The target is a bacterial protein containing the C-terminal domain of transcription elongation factor GreA/GreB.

Target sequence: MGYFLEKDMAVLEARIQETIEKLRKVGTELRTAVTQSSETWHDNFGFENAQQQARLLGQRLQDLEHIRKNATIIPLPKNVITVAIGHTVTVRDLETNSIQTFQIGSHITFTKNTISYASPLGALFLGKGIGQQIKGMIGSKEREFKVIEIW

Starting minibinder: MNSDYNLFLAFQLDDLMLEGFEVIEEFNEDTSQFFDKLMDFSKAVKAGNIEEMRELLKEIIEMARELAKKGDEEFKEVLRKLVDFMQEIVENQ

Folding the sequences together gives this model.
Amino acid sequence: MGYFLEKDMAVLEARIQETIEKLRKVGTELRTAVTQSSETWHDNFGFENAQQQARLLGQRLQDLEHIRKNATIIPLPKNVITVAIGHTVTVRDLETNSIQTFQIGSHITFTKNTISYASPLGALFLGKGIGQQIKGMIGSKEREFKVIEIW
Amino acid sequence: MNSDYNLFLAFQLDDLMLEGFEVIEEFNEDTSQFFDKLMDFSKAVKAGNIEEMRELLKEIIEMARELAKKGDEEFKEVLRKLVDFMQEIVENQ
Repeated sequence: MGYFLEKDMAVLEARIQETIEKLRKVGTELRTAVTQSSETWHDNFGFENAQQQARLLGQRLQDLEHIRKNATIIPLPKNVITVAIGHTVTVRDLETNSIQTFQIGSHITFTKNTISYASPLGALFLGKGIGQQIKGMIGSKEREFKVIEIW
Repeated sequence: MNSDYNLFLAFQLDDLMLEGFEVIEEFNEDTSQFFDKLMDFSKAVKAGNIEEMRELLKEIIEMARELAKKGDEEFKEVLRKLVDFMQEIVENQ
């Protein structure tokens, strides 16, 4: 089960339709290649590449449809007391003293400067308040942050 | 948690493969084994199988080196983008 903001659900639906359209185009390419079965080895590699594209797109579509089926639409957060899905957070990396800003997004996100609430980094901040210091593992490295702003 | 994030990474890898397909299809090279390995790597990412990711990446890098000898600059750039992203995935596990 994955949580989605309504706007991100619309993006997921668009990605599903895009994948369906690409599969339809690859199907056309495969039919064309079959009618040219007497072609050179160049045309043979074109057929193999189209078959591989169809397998990739088919698996992608299955995965996207599974995500949609298990998706739960949630409302935008009502306040900025604790970090929730949809918030933008400004944090200080306590090791480097640098400032970072990113949005906490839906289960799967296709938006720039947005991290999924389910990612290692997103999960660290979910539910945290302004001023809270958070320690956690990102990859093999322990990281420590402080929440500066939620908006 | 890691499996959900790994699915996101696998989708990004799939996007790179889709962007590269036109370039790969335009060249008369047998890329079938290379692409099969890329799809196996994507499956390993979805499964969170770090050991399999590392093993496949070693094979993929060697295959990419051999393919790069045969391709033009556009083809080499596609290979570089794919390998670089897969290395990033493994390094951040």

All structures and effects on binding described here are computed predictions, not laboratory measurements.

## Mutant 1

What happens when the binder takes Glu25Asp in a loop and Phe35Arg in helix 2?

Prediction: Affinity falls. Asp25 escapes the like charge of target Glu29 but gives up a hydrogen bond to target Gln53. Both new side chains bond to target Asn49, while binder Phe21 loses its packing against target Gln52 and Gln53, which may outweigh the gains. The starting design remains the current lead.

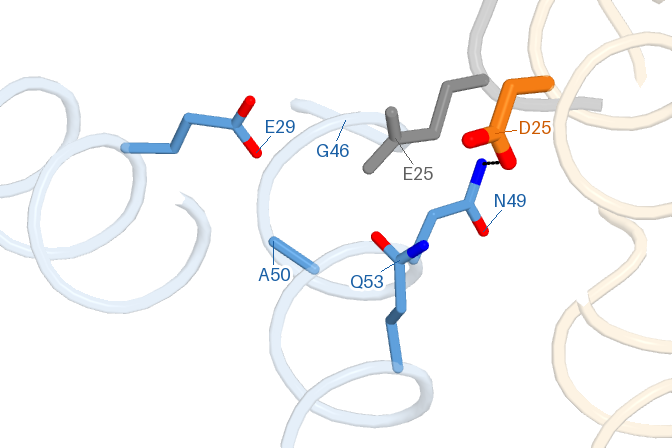
Glu25Asp near target Glu29, Asn49 and Gln53, with the old side chain gray, the new one orange and target residues blue. Throughout, dashed lines are the polar contacts of just the one model drawn; the text counts only contacts that most of the models share.

## Mutant 2

How do Asp4Asn and Leu18Tyr, both in helix 1, fare?

Prediction: The effect is negative. Asn4 still touches target His107 but lacks the aspartate's hydrogen bond. Tyr18 keeps the leucine's contacts with target Leu56 and Leu57 and adds Lys22 and Gln53. The lost bond or the bulkier ring could be responsible.

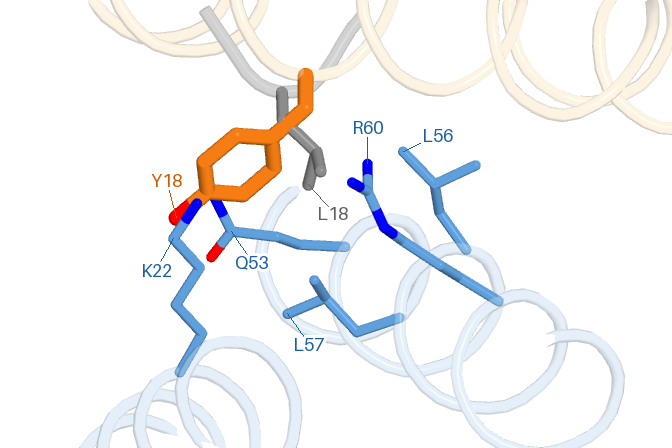
Leu18Tyr among target Lys22, Gln53, Leu56 and Leu57.

## Mutant 3

What about Asn28Gln in the loop, with Phe35Asn and Asp36Glu in helix 2?

Prediction: Affinity is essentially unchanged. Glu36 preserves the hydrogen bond to target Gln52 and the salt bridge to Arg55, and Asn35 adds a bond to Gln52. Position 28, however, lets go of target His42 and Phe45, and binder Phe21 leaves Gln52. Gains and losses may cancel, and the current lead stays.

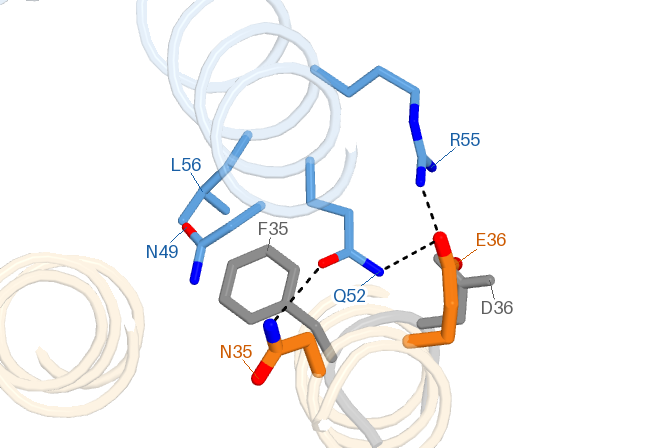
Asp36Glu and Phe35Asn beside target Gln52 and Arg55.

## Mutant 4

Do Ser32Arg in helix 2 and Asn92His in helix 4 make a difference?

Prediction: The mutant is level by the score and is not kept. Residue 32 bonds to target Gln52 through its backbone, which arginine can do as well as serine. Residue 92 only grazes target Gly139 either way.

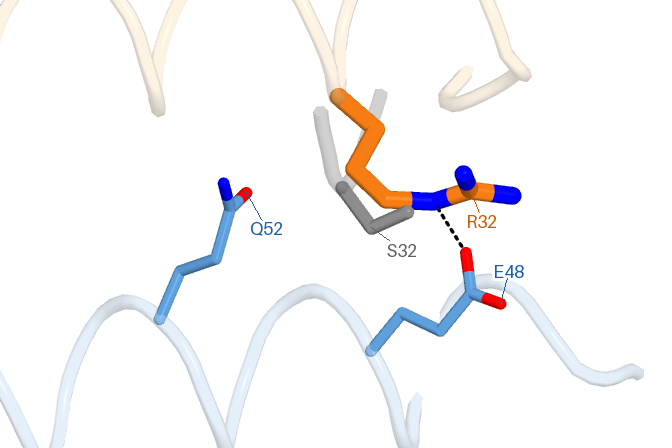
Ser32Arg near target Glu48 and Gln52.

## Mutant 5

How does the binder respond to Glu25Val and Phe35Val?

Prediction: It is inferior by the score. Val25 rests against target Glu48 and Asn49, and Val35 against Gln52, but valine's side chain cannot replace the hydrogen bond to Gln53. Binder Ser32 also loses its bond to Gln52, and binder Phe11 its contact with target Ile108, suggesting a less favorable fit overall.

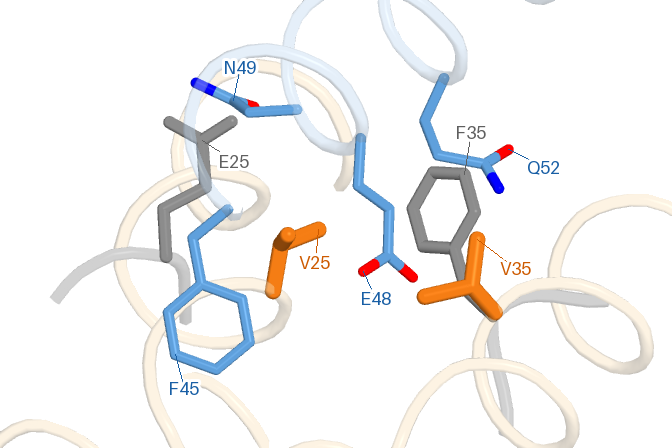
Glu25Val and Phe35Val near target Glu48, Asn49 and Gln52, with the old binder overlaid on the new pose.

## Mutant 6

What follows from Phe21Pro in helix 1, together with Glu25Asn and Phe35Trp?

Prediction: Affinity drops. Proline hardly reaches the target where phenylalanine lay against Gln52 and Gln53, and it tends to disrupt helices. Asn25 finds no lasting partner. Trp35 and binder Phe27 settle against target Gln52, apparently without making up the loss.

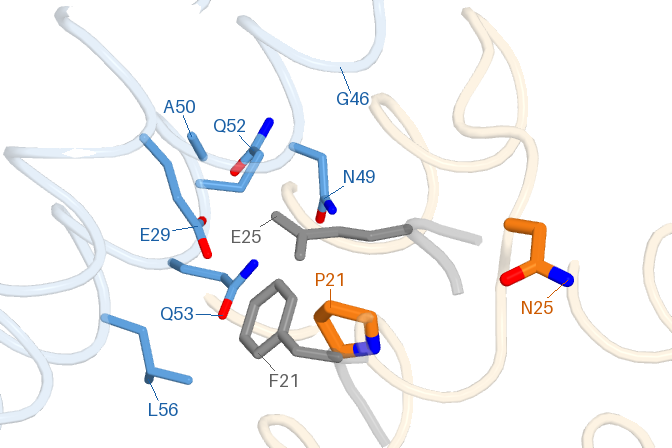
Phe21Pro and Glu25Asn near target Asn49, Gln52 and Gln53.

## Mutant 7

What comes of two glutamates, Phe8Glu in helix 1 and Ser32Glu in helix 2?

Prediction: The effect is positive. Glu8 retains the packing against target Ile108 and hydrogen-bonds to both the backbone and side chain of Thr109, which phenylalanine's ring cannot do. Glu32 keeps the backbone bond to target Gln52 and adds packing there and at Glu48. Binder Asp14 also gains a salt bridge to target Arg60. The Thr109 bonds are a plausible cause, though neither substitution is tested alone. This mutant becomes the current lead.

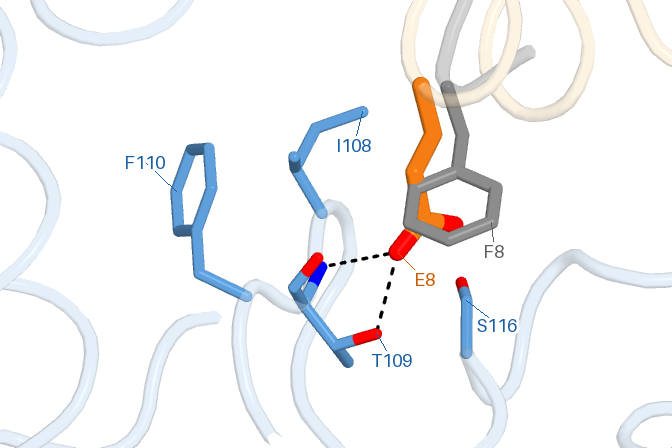
Phe8Glu beside target Ile108 and Thr109.

## Mutant 8

Where do Glu8His and Asp15Tyr in helix 1, plus Asn28Ile in the loop, take the design?

Prediction: Affinity falls sharply, and the binder has no reliable placement, so new contacts cannot be read. In the current lead, Glu8 bonds to target Thr109 and Asp15 forms salt bridges with target Arg15 and Arg60, while Asn28 contributes little. Removing both carboxylates probably costs important anchors.

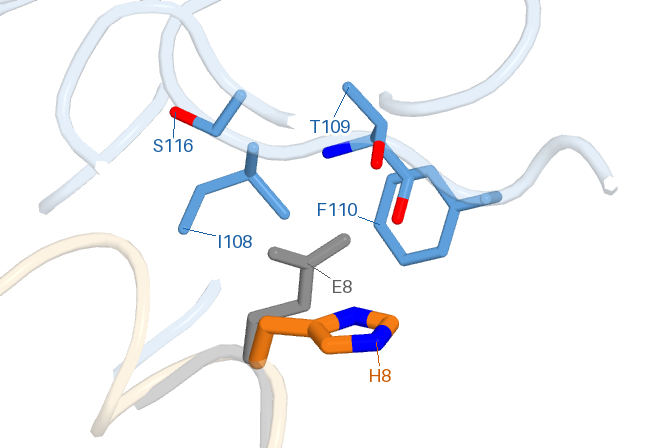
Glu8His near target Ile108 and Thr109, with the mutant overlaid on the earlier design's pose.

## Mutant 9

Do the loop substitutions Phe27Tyr and Gln93Glu matter?

Prediction: The effect is neutral, and neither is kept. Tyr27 lies against target Phe45, Glu48 and Asn49 as phenylalanine does, exchanging packing at Gln52 for a hydrogen bond. Either ring seems to serve. Residue 93 remains at the fringe, near target Gly139.

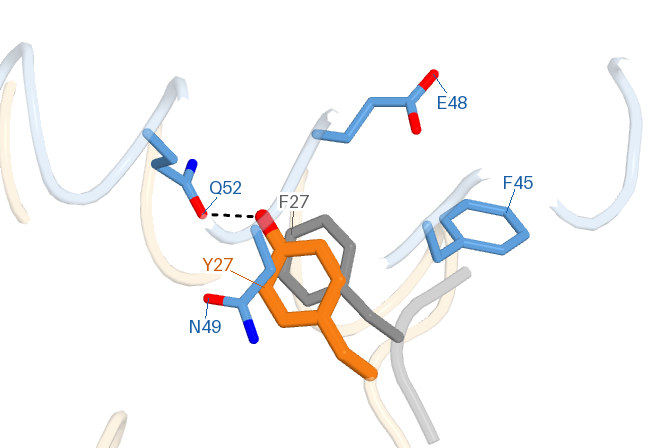
Phe27Tyr against target Phe45, Glu48, Asn49 and Gln52.

## Mutant 10

How do Asp4Glu and Asp14Ser in helix 1 combine with Met39Phe in helix 2?

Prediction: Affinity rises. One carbon longer than aspartate, Glu4 reaches target Tyr117 for packing and a hydrogen bond, while its backbone bonds to His107. Ser14 replaces the salt bridge to target Arg60 with a hydrogen bond. Phe39 stays on target Leu56 and trades Gln52 for Arg55 and Gln59. The credit cannot yet be divided, and all three enter the current lead.

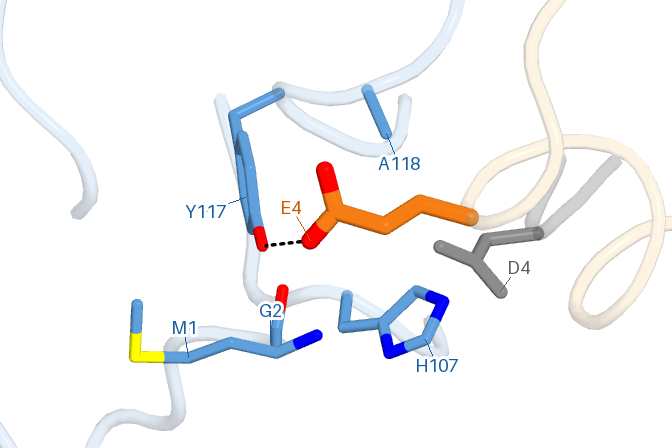
Asp4Glu near target His107 and Tyr117.

## Mutant 11

What if Glu4Asp is paired with Ala10Ser in helix 1 and Glu55Lys in helix 3?

Prediction: This mutant is inferior by the score. Asp4 holds target His107 but loses Tyr117, and binder Tyr5 slips off target Ala118. Neither Ser10 nor Lys55 engages the target consistently, so the shorter reach at position 4 is the likeliest explanation.

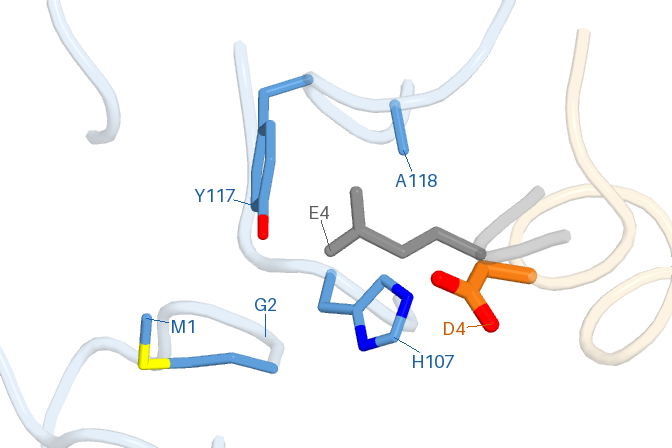
Glu4Asp near target His107, Tyr117 and Ala118.

## Mutant 12

What do Asn92Leu and Gln93Asn do at the binder's C-terminus?

Prediction: Affinity holds steady. Leu92 loses packing against target Ile138 but keeps a backbone-to-backbone bond with Gly139, which needs no particular side chain. Asn93 only brushes the target. The current lead is retained.

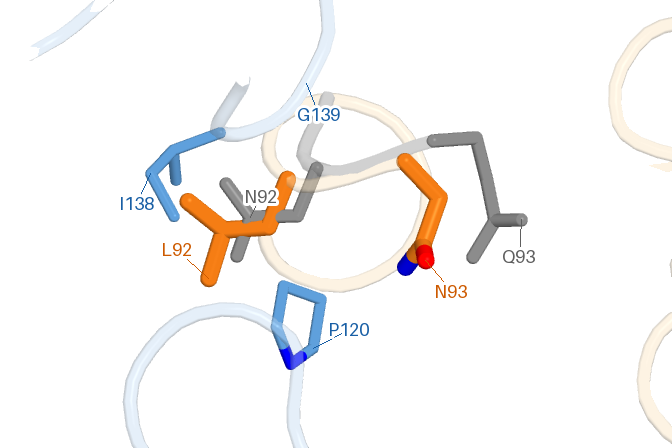
Asn92Leu and Gln93Asn near target Pro120, Ile138 and Gly139.

## Mutant 13

How does Phe11Leu in helix 1 perform alongside Ser42Val in helix 2?

Prediction: The effect is negative. Phe11 spans target Arg60, Leu64, Ile108 and Phe110, whereas Leu11 touches just Asp63 and Leu64. Residue 42 has no stable target contact in either form, which points to leucine underfilling this largely hydrophobic patch.

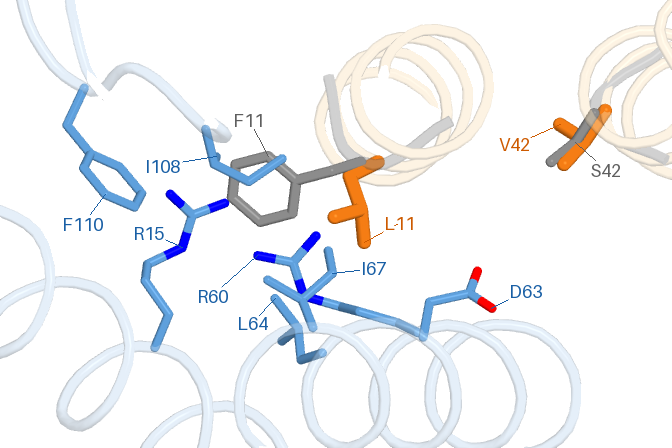
Phe11Leu and Ser42Val, with target Arg60, Asp63, Leu64, Ile108 and Phe110.

## Mutant 14

And when Phe11Leu is combined with Glu4Ala?

Prediction: Affinity declines. Ala4 keeps the backbone bond to target His107 but cannot reach Tyr117. Leu11 contacts target Arg60 and Leu64, again missing Ile108 and Phe110. Both losses echo earlier mutants, though their shares cannot be separated.

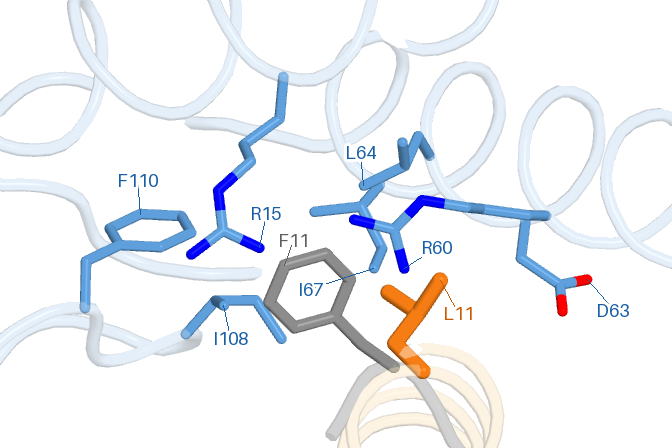
Phe11Leu among target Arg60, Leu64, Ile108 and Phe110.

## Mutant 15

What is the result of Glu25Gln in the loop with Phe39Met in helix 2?

Prediction: The mutant is superior by the score and becomes the current lead. Residue 25 has no persistent target contact before or after, and Met39 keeps target Arg55 and Leu56 while losing Gln59. These contacts do not explain the gain. Elsewhere, binder Leu7, Phe21 and Glu32 pick up contacts with target His107, Asn49 and Gln52, respectively, so the benefit may be indirect.

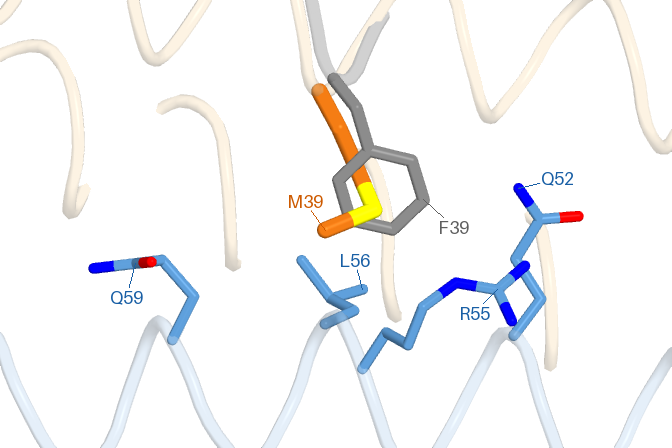
Phe39Met near target Arg55, Leu56 and Gln59.

## What the target favors

Mutant 15 is the best design overall, with a confidently modelled interface and a predicted affinity far above the starting design's. It carries Asp4Glu, Phe8Glu, Asp14Ser, Glu25Gln and Ser32Glu, with Met39 restored.

Final sequence: MNSEYNLELAFQLSDLMLEGFEVIQEFNEDTEQFFDKLMDFSKAVKAGNIEEMRELLKEIIEMARELAKKGDEEFKEVLRKLVDFMQEIVENQ

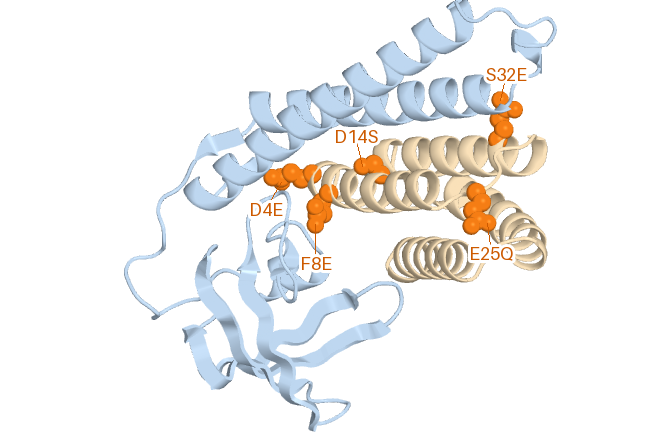
The final complex, with the target pale blue, the binder pale orange and side chains that differ from the start as orange spheres.

The predictions favor a binder whose helix 1 combines polar anchors with hydrophobic packing. They prefer glutamate at position 4 to reach target Tyr117, glutamate at 8 to bond with target Thr109, and aspartate at 15 to pair with target Arg15 and Arg60. Between these, binder Phe11 covers target Leu64, Ile108 and Phe110. Further along, binder Leu18 and Phe21 pack around target Leu56.

Beyond that helix, the modelled interface uses an aromatic ring at binder position 27 against target Phe45, an acid at 36 for target Arg55, and methionine or phenylalanine at 39 against target Leu56. Positions 32, 92 and 93 appear tolerant.

Although substitutions are only ever tested in combination, the predictions argue against shortening Glu4, shrinking Phe11, putting proline at 21, or removing the acids at 8 and 15 together. Extra contacts alone, like those of Tyr18 or Arg35, do not ensure a higher predicted affinity.